Engineer: A phenylalanine sits on a loop at this site on the HAD domain-containing protein from Rhodoferax sp., and the binder is a nanobody, numbered sequentially along its chain.

The target sequence is MSPKTLIIFLDFDGVMHPHPCFDANMFTQLPLIEEVLREFPSAEIVISSSWRLDSSFQELKRLLSTDIGQRVIGTTPFYHDPKLDHLQNRPTGYVRQWEIERWMSENSSIEAQWVAVDDYPEWFEPNCPNLLVTSAATGFVENDKQTLRDLIMARLS

The starting nanobody is QVQLQESGGGLVQAGGSLRLSCAASGSISNIVTMGWYRQAPGKEREFVATIGKRRLAYYADSVKGRFTISRDNAKNTVYLQMNSLKPEDTAVYYCAVLKLLEGDVPQFERYWGQGTQVTVSS

Here is the predicted structure of the unmutated complex.
Amino acid sequence: MSPKTLIIFLDFDGVMHPHPCFDANMFTQLPLIEEVLREFPSAEIVISSSWRLDSSFQELKRLLSTDIGQRVIGTTPFYHDPKLDHLQNRPTGYVRQWEIERWMSENSSIEAQWVAVDDYPEWFEPNCPNLLVTSAATGFVENDKQTLRDLIMARLS
Amino acid sequence: QVQLQESGGGLVQAGGSLRLSCAASGSISNIVTMGWYRQAPGKEREFVATIGKRRLAYYADSVKGRFTISRDNAKNTVYLQMNSLKPEDTAVYYCAVLKLLEGDVPQFERYWGQGTQVTVSS
């Protein structure tokens, strides 16, 4: 039986650092996340952050350690992109989840699984089972490591 | 080494406007954010506004709706348009940039300007 494909969707603000982040605290929480990501090298990474609207793909990859950045395979589509106006029936409300699920439908197999790390649960369906919610006040913290491991392991089995 | 040259400070009456500028030069590759901070006498330096490489901007609550940050990447210059100024906006305003250093692990270095005085009289 082949292992399932897993995509990890990463937000930046409120995840990699507290939000808002003013100075040298930028990406201070990245090493905690990367520790977990290194434990699961088969999982690919997609950037879901608003930073994808501001920076090029190569610039986004350089915000991560080199070995993790090499696992970044894309960025999510933007819900308000005028090029997507032809898509009827875009749901109101769960904007980040729509962006993630759109990426999955266009770029992965139907059997692929996903996990998201994000500080804004209101852009996901209530109690979304794929979502690790961080505190925007701290970003990703030590206690979040085991939650992330559990989400990943549940989707690789 | 990044050098920052600020301009546009001065004295203005309450309700007035000023526009600050800060040009970055030197080793300016990989500047991630540019922004403004301020320090009033006897207070700690506080965040005012920051802008990413294009248009992703954040503001302190005390200035939202009154201040607008913008960036001209061709000139490596950040601007702060300050409208509806109040006496509590009186401070030294510092330009700041955050640079991503080259390496296998992301590291950031912060550079500060020398500051420009903004004084808002009642």

How do they meet?

Analyst: That residue, target Phe22, lies against the nanobody's framework. CDR2 meets target Trp51, Asp54 and Glu59, while CDR3 reaches from Asp23 to Thr66. Every structure and every shift in binding here is computed, with no measurement to confirm it.

Engineer: The first candidate changes binder threonine 50 to tyrosine, lysine 53 to arginine and valine 105 to proline. What do those residues touch?

Analyst: Thr50 has no steady contact, Lys53 forms a salt bridge with target Glu59, and Val105 grazes target Ser65. Predicted affinity falls sharply. No reliable pose emerges, and no single replacement can be blamed.

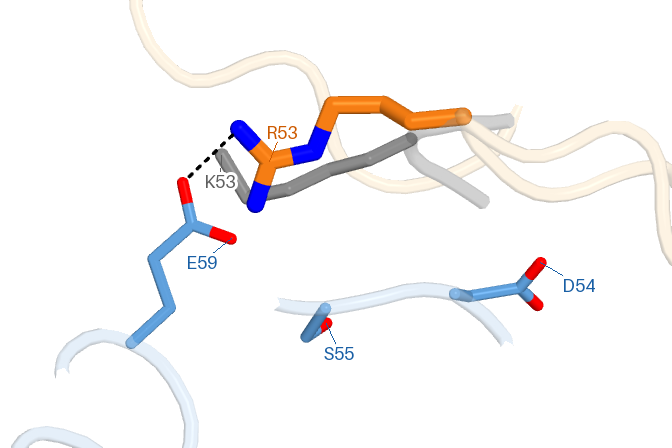
Lysine 53 to arginine beside target Asp54, Ser55 and Glu59, with the old side chain gray, the new one orange and the target blue. In every panel, a dashed line is a polar contact in that particular model; the discussion ignores those that don't recur across predictions.

Engineer: What about glycine 103 to arginine, proline 106 to lysine and arginine 110 to tyrosine, all in CDR3?

Analyst: Gly103 brushes target Thr66, Pro106 rests on target Leu30, Leu63, Leu64 and Ser65, and Arg110 pairs with target Asp23. The set is expected to hurt badly, and its placement is uncertain. Putting a charge among leucines is one possible cause.

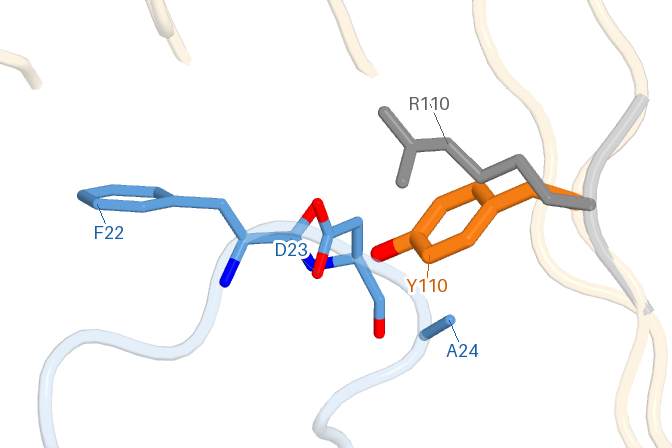
Arginine 110 to tyrosine, overlaid on the earlier pose, with target Phe22, Asp23 and Ala24.

Engineer: And lysine 53 to arginine alone?

Analyst: Besides pairing with Glu59, this CDR2 lysine bonds through its backbone to target Asp54. The candidate is expected to be a much weaker binder. It has no dependable pose, and since the charge is preserved, the reason is unclear.

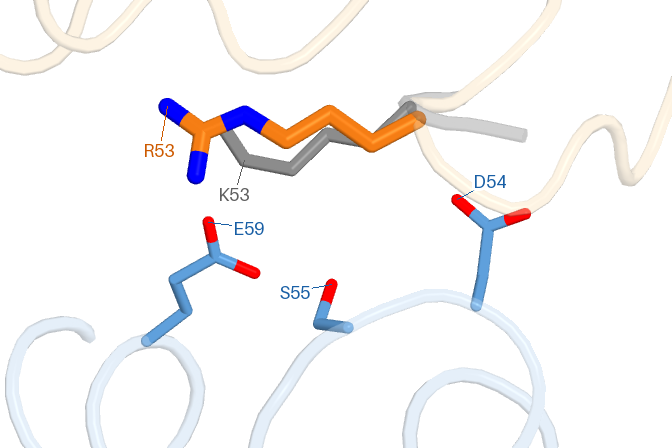
Lysine 53 to arginine, overlaid on the earlier pose, with target Asp54, Ser55 and Glu59.

Engineer: Valine 105 to proline by itself?

Analyst: This CDR3 valine only skims target Ser65. The replacement is predicted to be very damaging. The complex is not placed with confidence; perhaps valine supports a loop shape that its neighbors need.

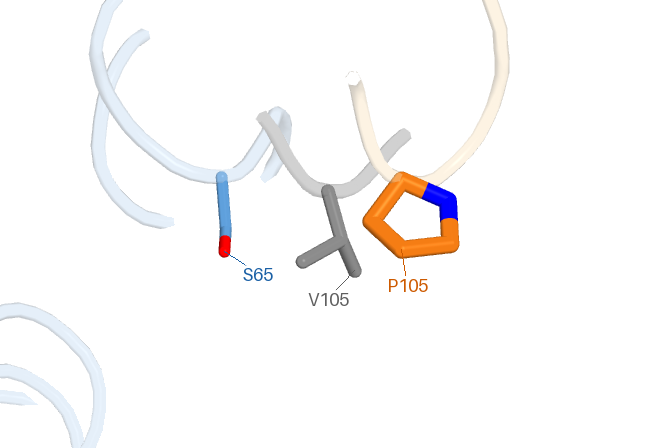
Valine 105 to proline, overlaid on the earlier pose, with target Ser65.

Engineer: How does threonine 33 to alanine fare in CDR1?

Analyst: Thr33 makes slight contact with target Met26. Predicted affinity drops steeply. No trustworthy pose results, and such a small contact does not explain the loss.

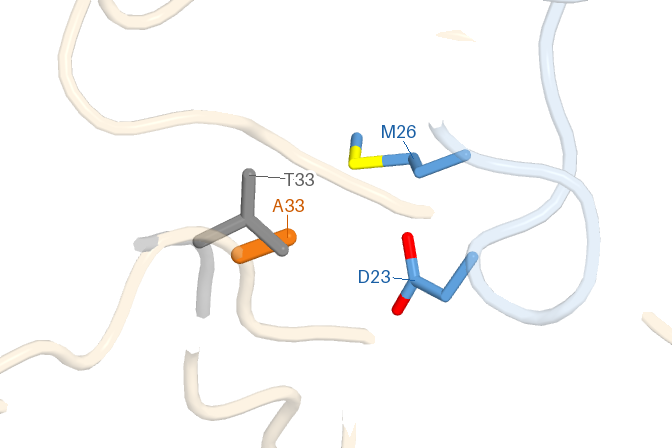
Threonine 33 to alanine near target Asp23 and Met26.

Engineer: Take glycine 52 to serine, leucine 56 to tryptophan and glycine 103 to alanine together.

Analyst: The glycines lightly touch target Asp54 and Thr66, respectively, while Leu56 sits against target Trp51 and Asp54. The combination is expected to hurt greatly. With no settled pose, crowding by tryptophan is only a guess. The starting nanobody remains the working design.

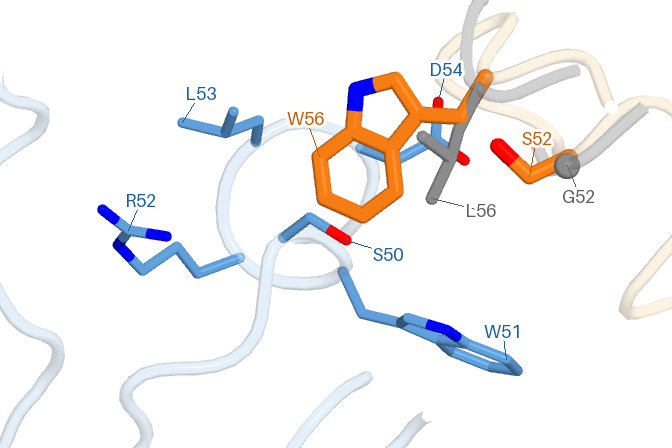
Leucine 56 to tryptophan and glycine 52 to serine, overlaid on the earlier pose, with target Ser50 through Asp54.

Engineer: What of threonine 50 to tyrosine, lysine 53 to arginine and arginine 110 to glutamine?

Analyst: Thr50 lacks a steady partner, while Lys53 and Arg110 pair with target Glu59 and Asp23. This set is predicted to be advantageous, and it becomes the working design. Tyr50 lies against target Phe22, Gln110 hydrogen-bonds to that residue's backbone, and Arg53 keeps the Glu59 salt bridge, joined by binder Arg54. Enclosing Phe22 may outweigh the lost Asp23 pairing, though no replacement can take sole credit. Arg53 evidently depends on its company.

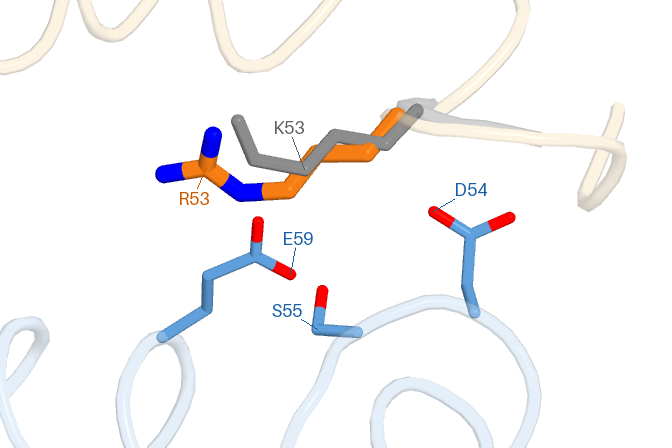
Lysine 53 to arginine with target Asp54, Ser55 and Glu59.

Engineer: On that design, what does glycine 52 to proline do?

Analyst: Gly52, in CDR2, just reaches target Asp54. Proline is predicted to be tolerated, with no real gain, so glycine stays. Its own contact remains slight. Binder Arg55 gains a salt bridge with target Asp13 while Arg54 loses its own with Glu59, so the shifts may cancel.

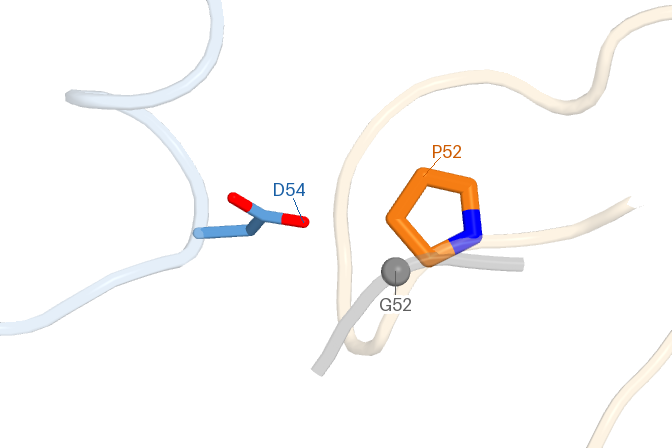
Glycine 52 to proline beside target Asp54.

Engineer: Glycine 103 to glutamate?

Analyst: The glycine is barely in contact with target Thr66. A far weaker binder is expected, without a credible pose. Every candidate giving this position a side chain fares poorly, so the loop may need glycine's flexibility, though only this one isolates the position.

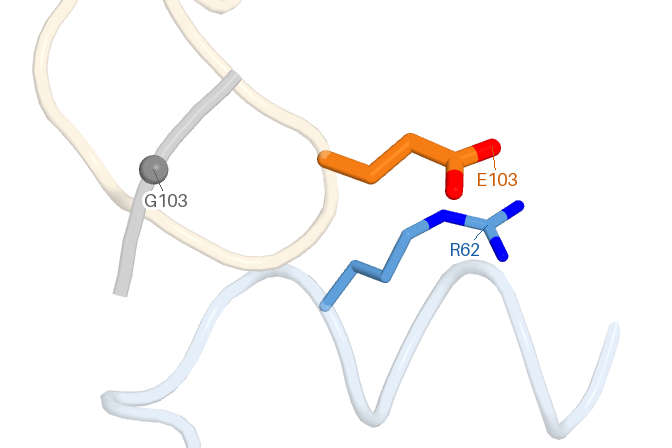
Glycine 103 to glutamate, overlaid on the earlier pose, with target Arg62.

Engineer: Suppose valine 105 goes to serine.

Analyst: Valine still only grazes target Ser65. Predicted affinity falls a long way. Serine hydrogen-bonds to Ser65, but in CDR2, Arg54 loses its salt bridge and Leu56 its bond to target Asp54. A local gain may come with an unfavorable shift of the whole binder.

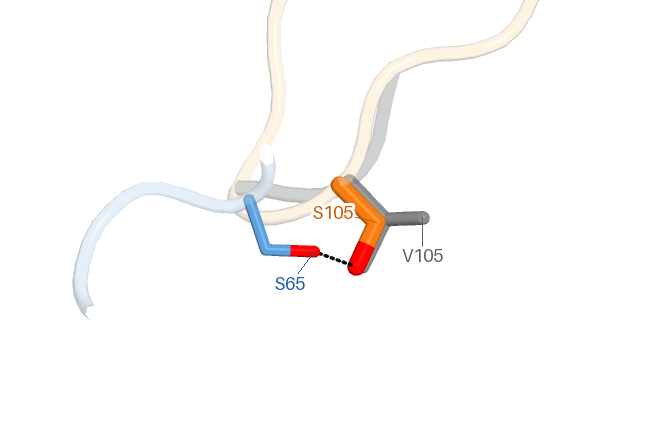
Valine 105 to serine beside target Ser65.

Engineer: What does threonine 33 to alanine do in the present working design?

Analyst: Thr33 has just its light touch on target Met26. Here the replacement is expected to help greatly, and it is carried forward. Ala33 and binder Tyr37 now press on target Phe22, and Tyr50 bonds to the backbone of target Cys21, although binder Val32 leaves target Trp51. The smaller side chain probably lets Phe22 settle in. The same replacement does badly in the starting nanobody, so the benefit seems to need something from the three earlier replacements, plausibly Tyr50.

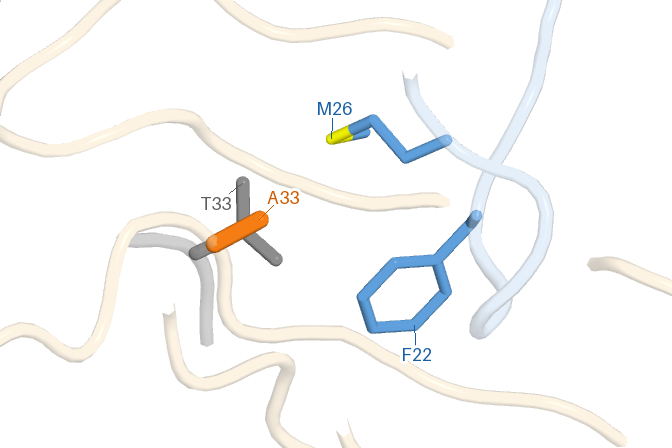
Threonine 33 to alanine with target Phe22 and Met26.

Engineer: And valine 105 to proline, with Ala33 in place?

Analyst: The valine's contact with target Ser65 remains marginal. Proline is predicted to be severely damaging. It brushes target Leu30, Glu34 and Ser65, while binder Asp104 loses backbone bonds to target Thr66 and Pro106 no longer nestles against Leu30. As with serine, this suggests that valine matters by positioning other residues.

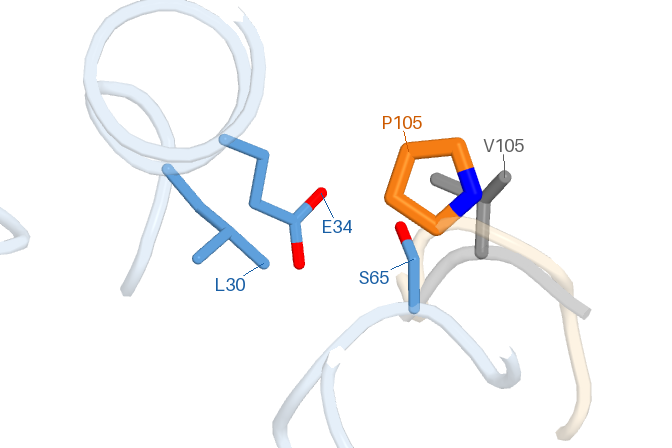
Valine 105 to proline with target Leu30, Glu34 and Ser65.

Engineer: How about glycine 52 to leucine?

Analyst: Gly52 hardly meets target Asp54. The candidate is expected to be a stronger binder and becomes the working design. Leu52 lies against target Trp51, Val32 returns to that ring, and binder Arg55 bonds to the backbone of target Leu53, although Phe108 loses target Leu63. Leucine probably covers nonpolar surface that glycine and proline cannot reach.

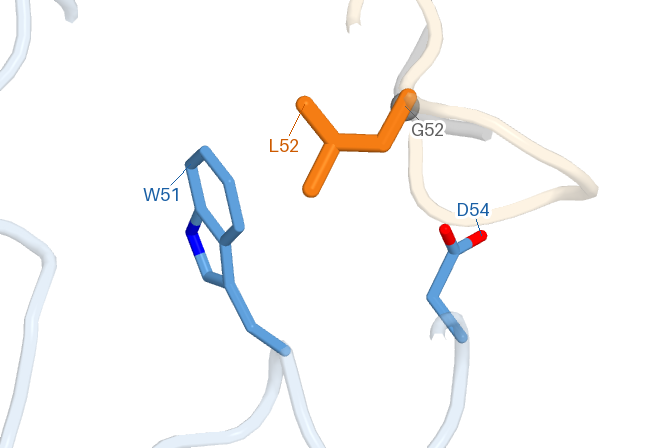
Glycine 52 to leucine with target Trp51 and Asp54.

Engineer: Consider glycine 35 to leucine, aspartate 104 to valine and phenylalanine 108 to glycine.

Analyst: Gly35 skims target Phe22, Asp104 bonds to target Thr66 through backbone and side chain, and Phe108 covers target Met26 and Phe27. Together they are expected to hurt severely, leaving no convincing pose. Crowding Phe22 or removing the Phe108 ring could be responsible, but the effects cannot be separated.

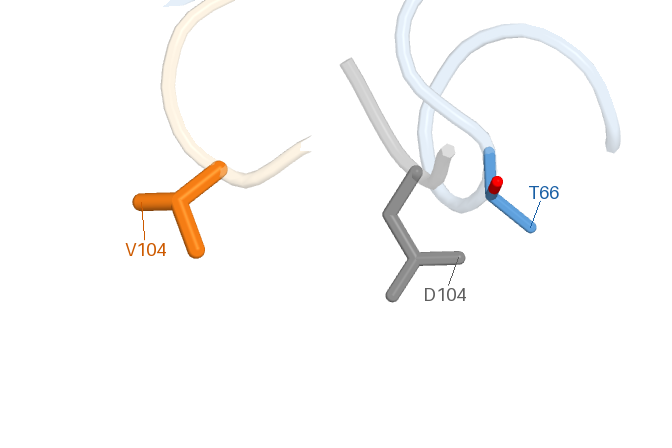
Aspartate 104 to valine, overlaid on the earlier pose, with target Thr66.

Engineer: Aspartate 104 to threonine, on its own?

Analyst: The aspartate both rests on target Thr66 and hydrogen-bonds to it. Predicted affinity is essentially unchanged, so Asp104 stays. Threonine gives up the side-chain contacts but keeps the backbone bonds, which suggests that those matter more.

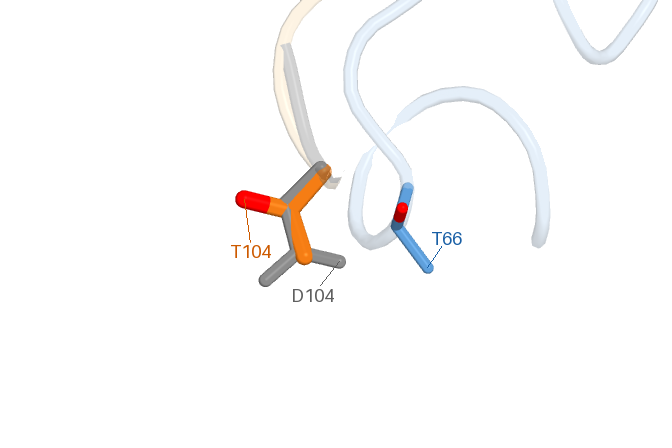
Aspartate 104 to threonine beside target Thr66.

Engineer: What about alanine 33 to serine, arginine 53 to lysine and glutamate 102 to aspartate?

Analyst: Ala33 touches target Phe22, Arg53 engages target Asp54 and Glu59, and Glu102 has no regular partner. Predicted affinity falls heavily. Lys53 keeps the same contacts and Asp102 makes none, but Ser33 and binder Leu98 both lose Phe22. A hydroxyl may suit that pocket poorly, though serine is not isolated here.

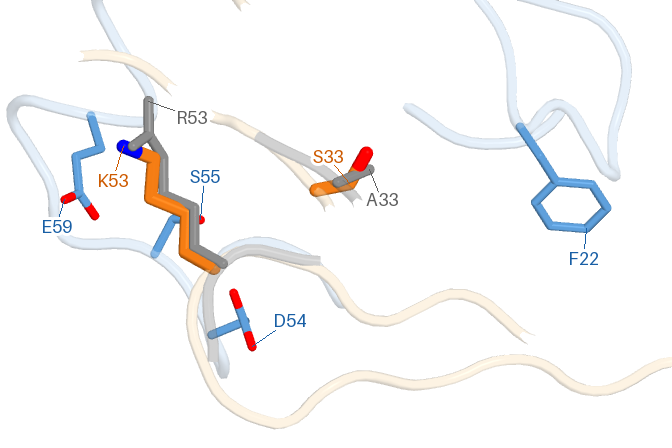
Arginine 53 to lysine and alanine 33 to serine with target Phe22, Asp54, Ser55 and Glu59.

Engineer: Which design comes out best overall?

Analyst: The one carrying Ala33, Tyr50, Leu52, Arg53 and Gln110. It is expected to be a much stronger binder than the start, and its modelled interface is confident.

Its sequence is QVQLQESGGGLVQAGGSLRLSCAASGSISNIVAMGWYRQAPGKEREFVAYILRRRLAYYADSVKGRFTISRDNAKNTVYLQMNSLKPEDTAVYYCAVLKLLEGDVPQFEQYWGQGTQVTVSS

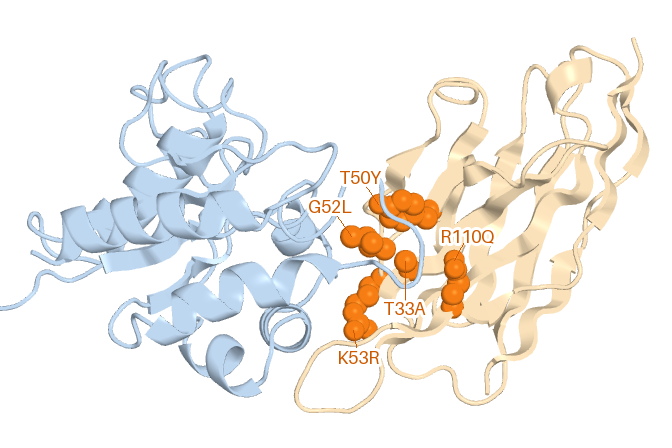
The whole final complex, target pale blue and binder pale orange, with side chains that differ from the start as orange spheres.

Engineer: What does this target want from a binder?

Analyst: The predictions favor enclosing target Phe22 with aromatic binder residues at 37, 47 and 50, plus Leu98 and, in that setting, a small nonpolar residue at 33. Gln110 supplies a hydrogen bond to the Phe22 backbone. Target Trp51 suits aliphatic side chains at binder 32, 52 and 56. Target Asp54 takes hydrogen bonds from the CDR2 backbone, and Glu59 pairs with positive charges at 53 and 54.

In CDR3, the favored designs keep Pro106 against the target's leucines, Phe108 over target Met26 and Phe27, and the backbone of 104 bonded to target Thr66, with either aspartate or threonine there. The predictions argue against glutamate at 103, proline or serine at 105 and, less certainly, a hydroxyl at 33. They also warn against judging a replacement apart from its neighbors, since Ala33 and Arg53 each fare poorly alone in the starting nanobody.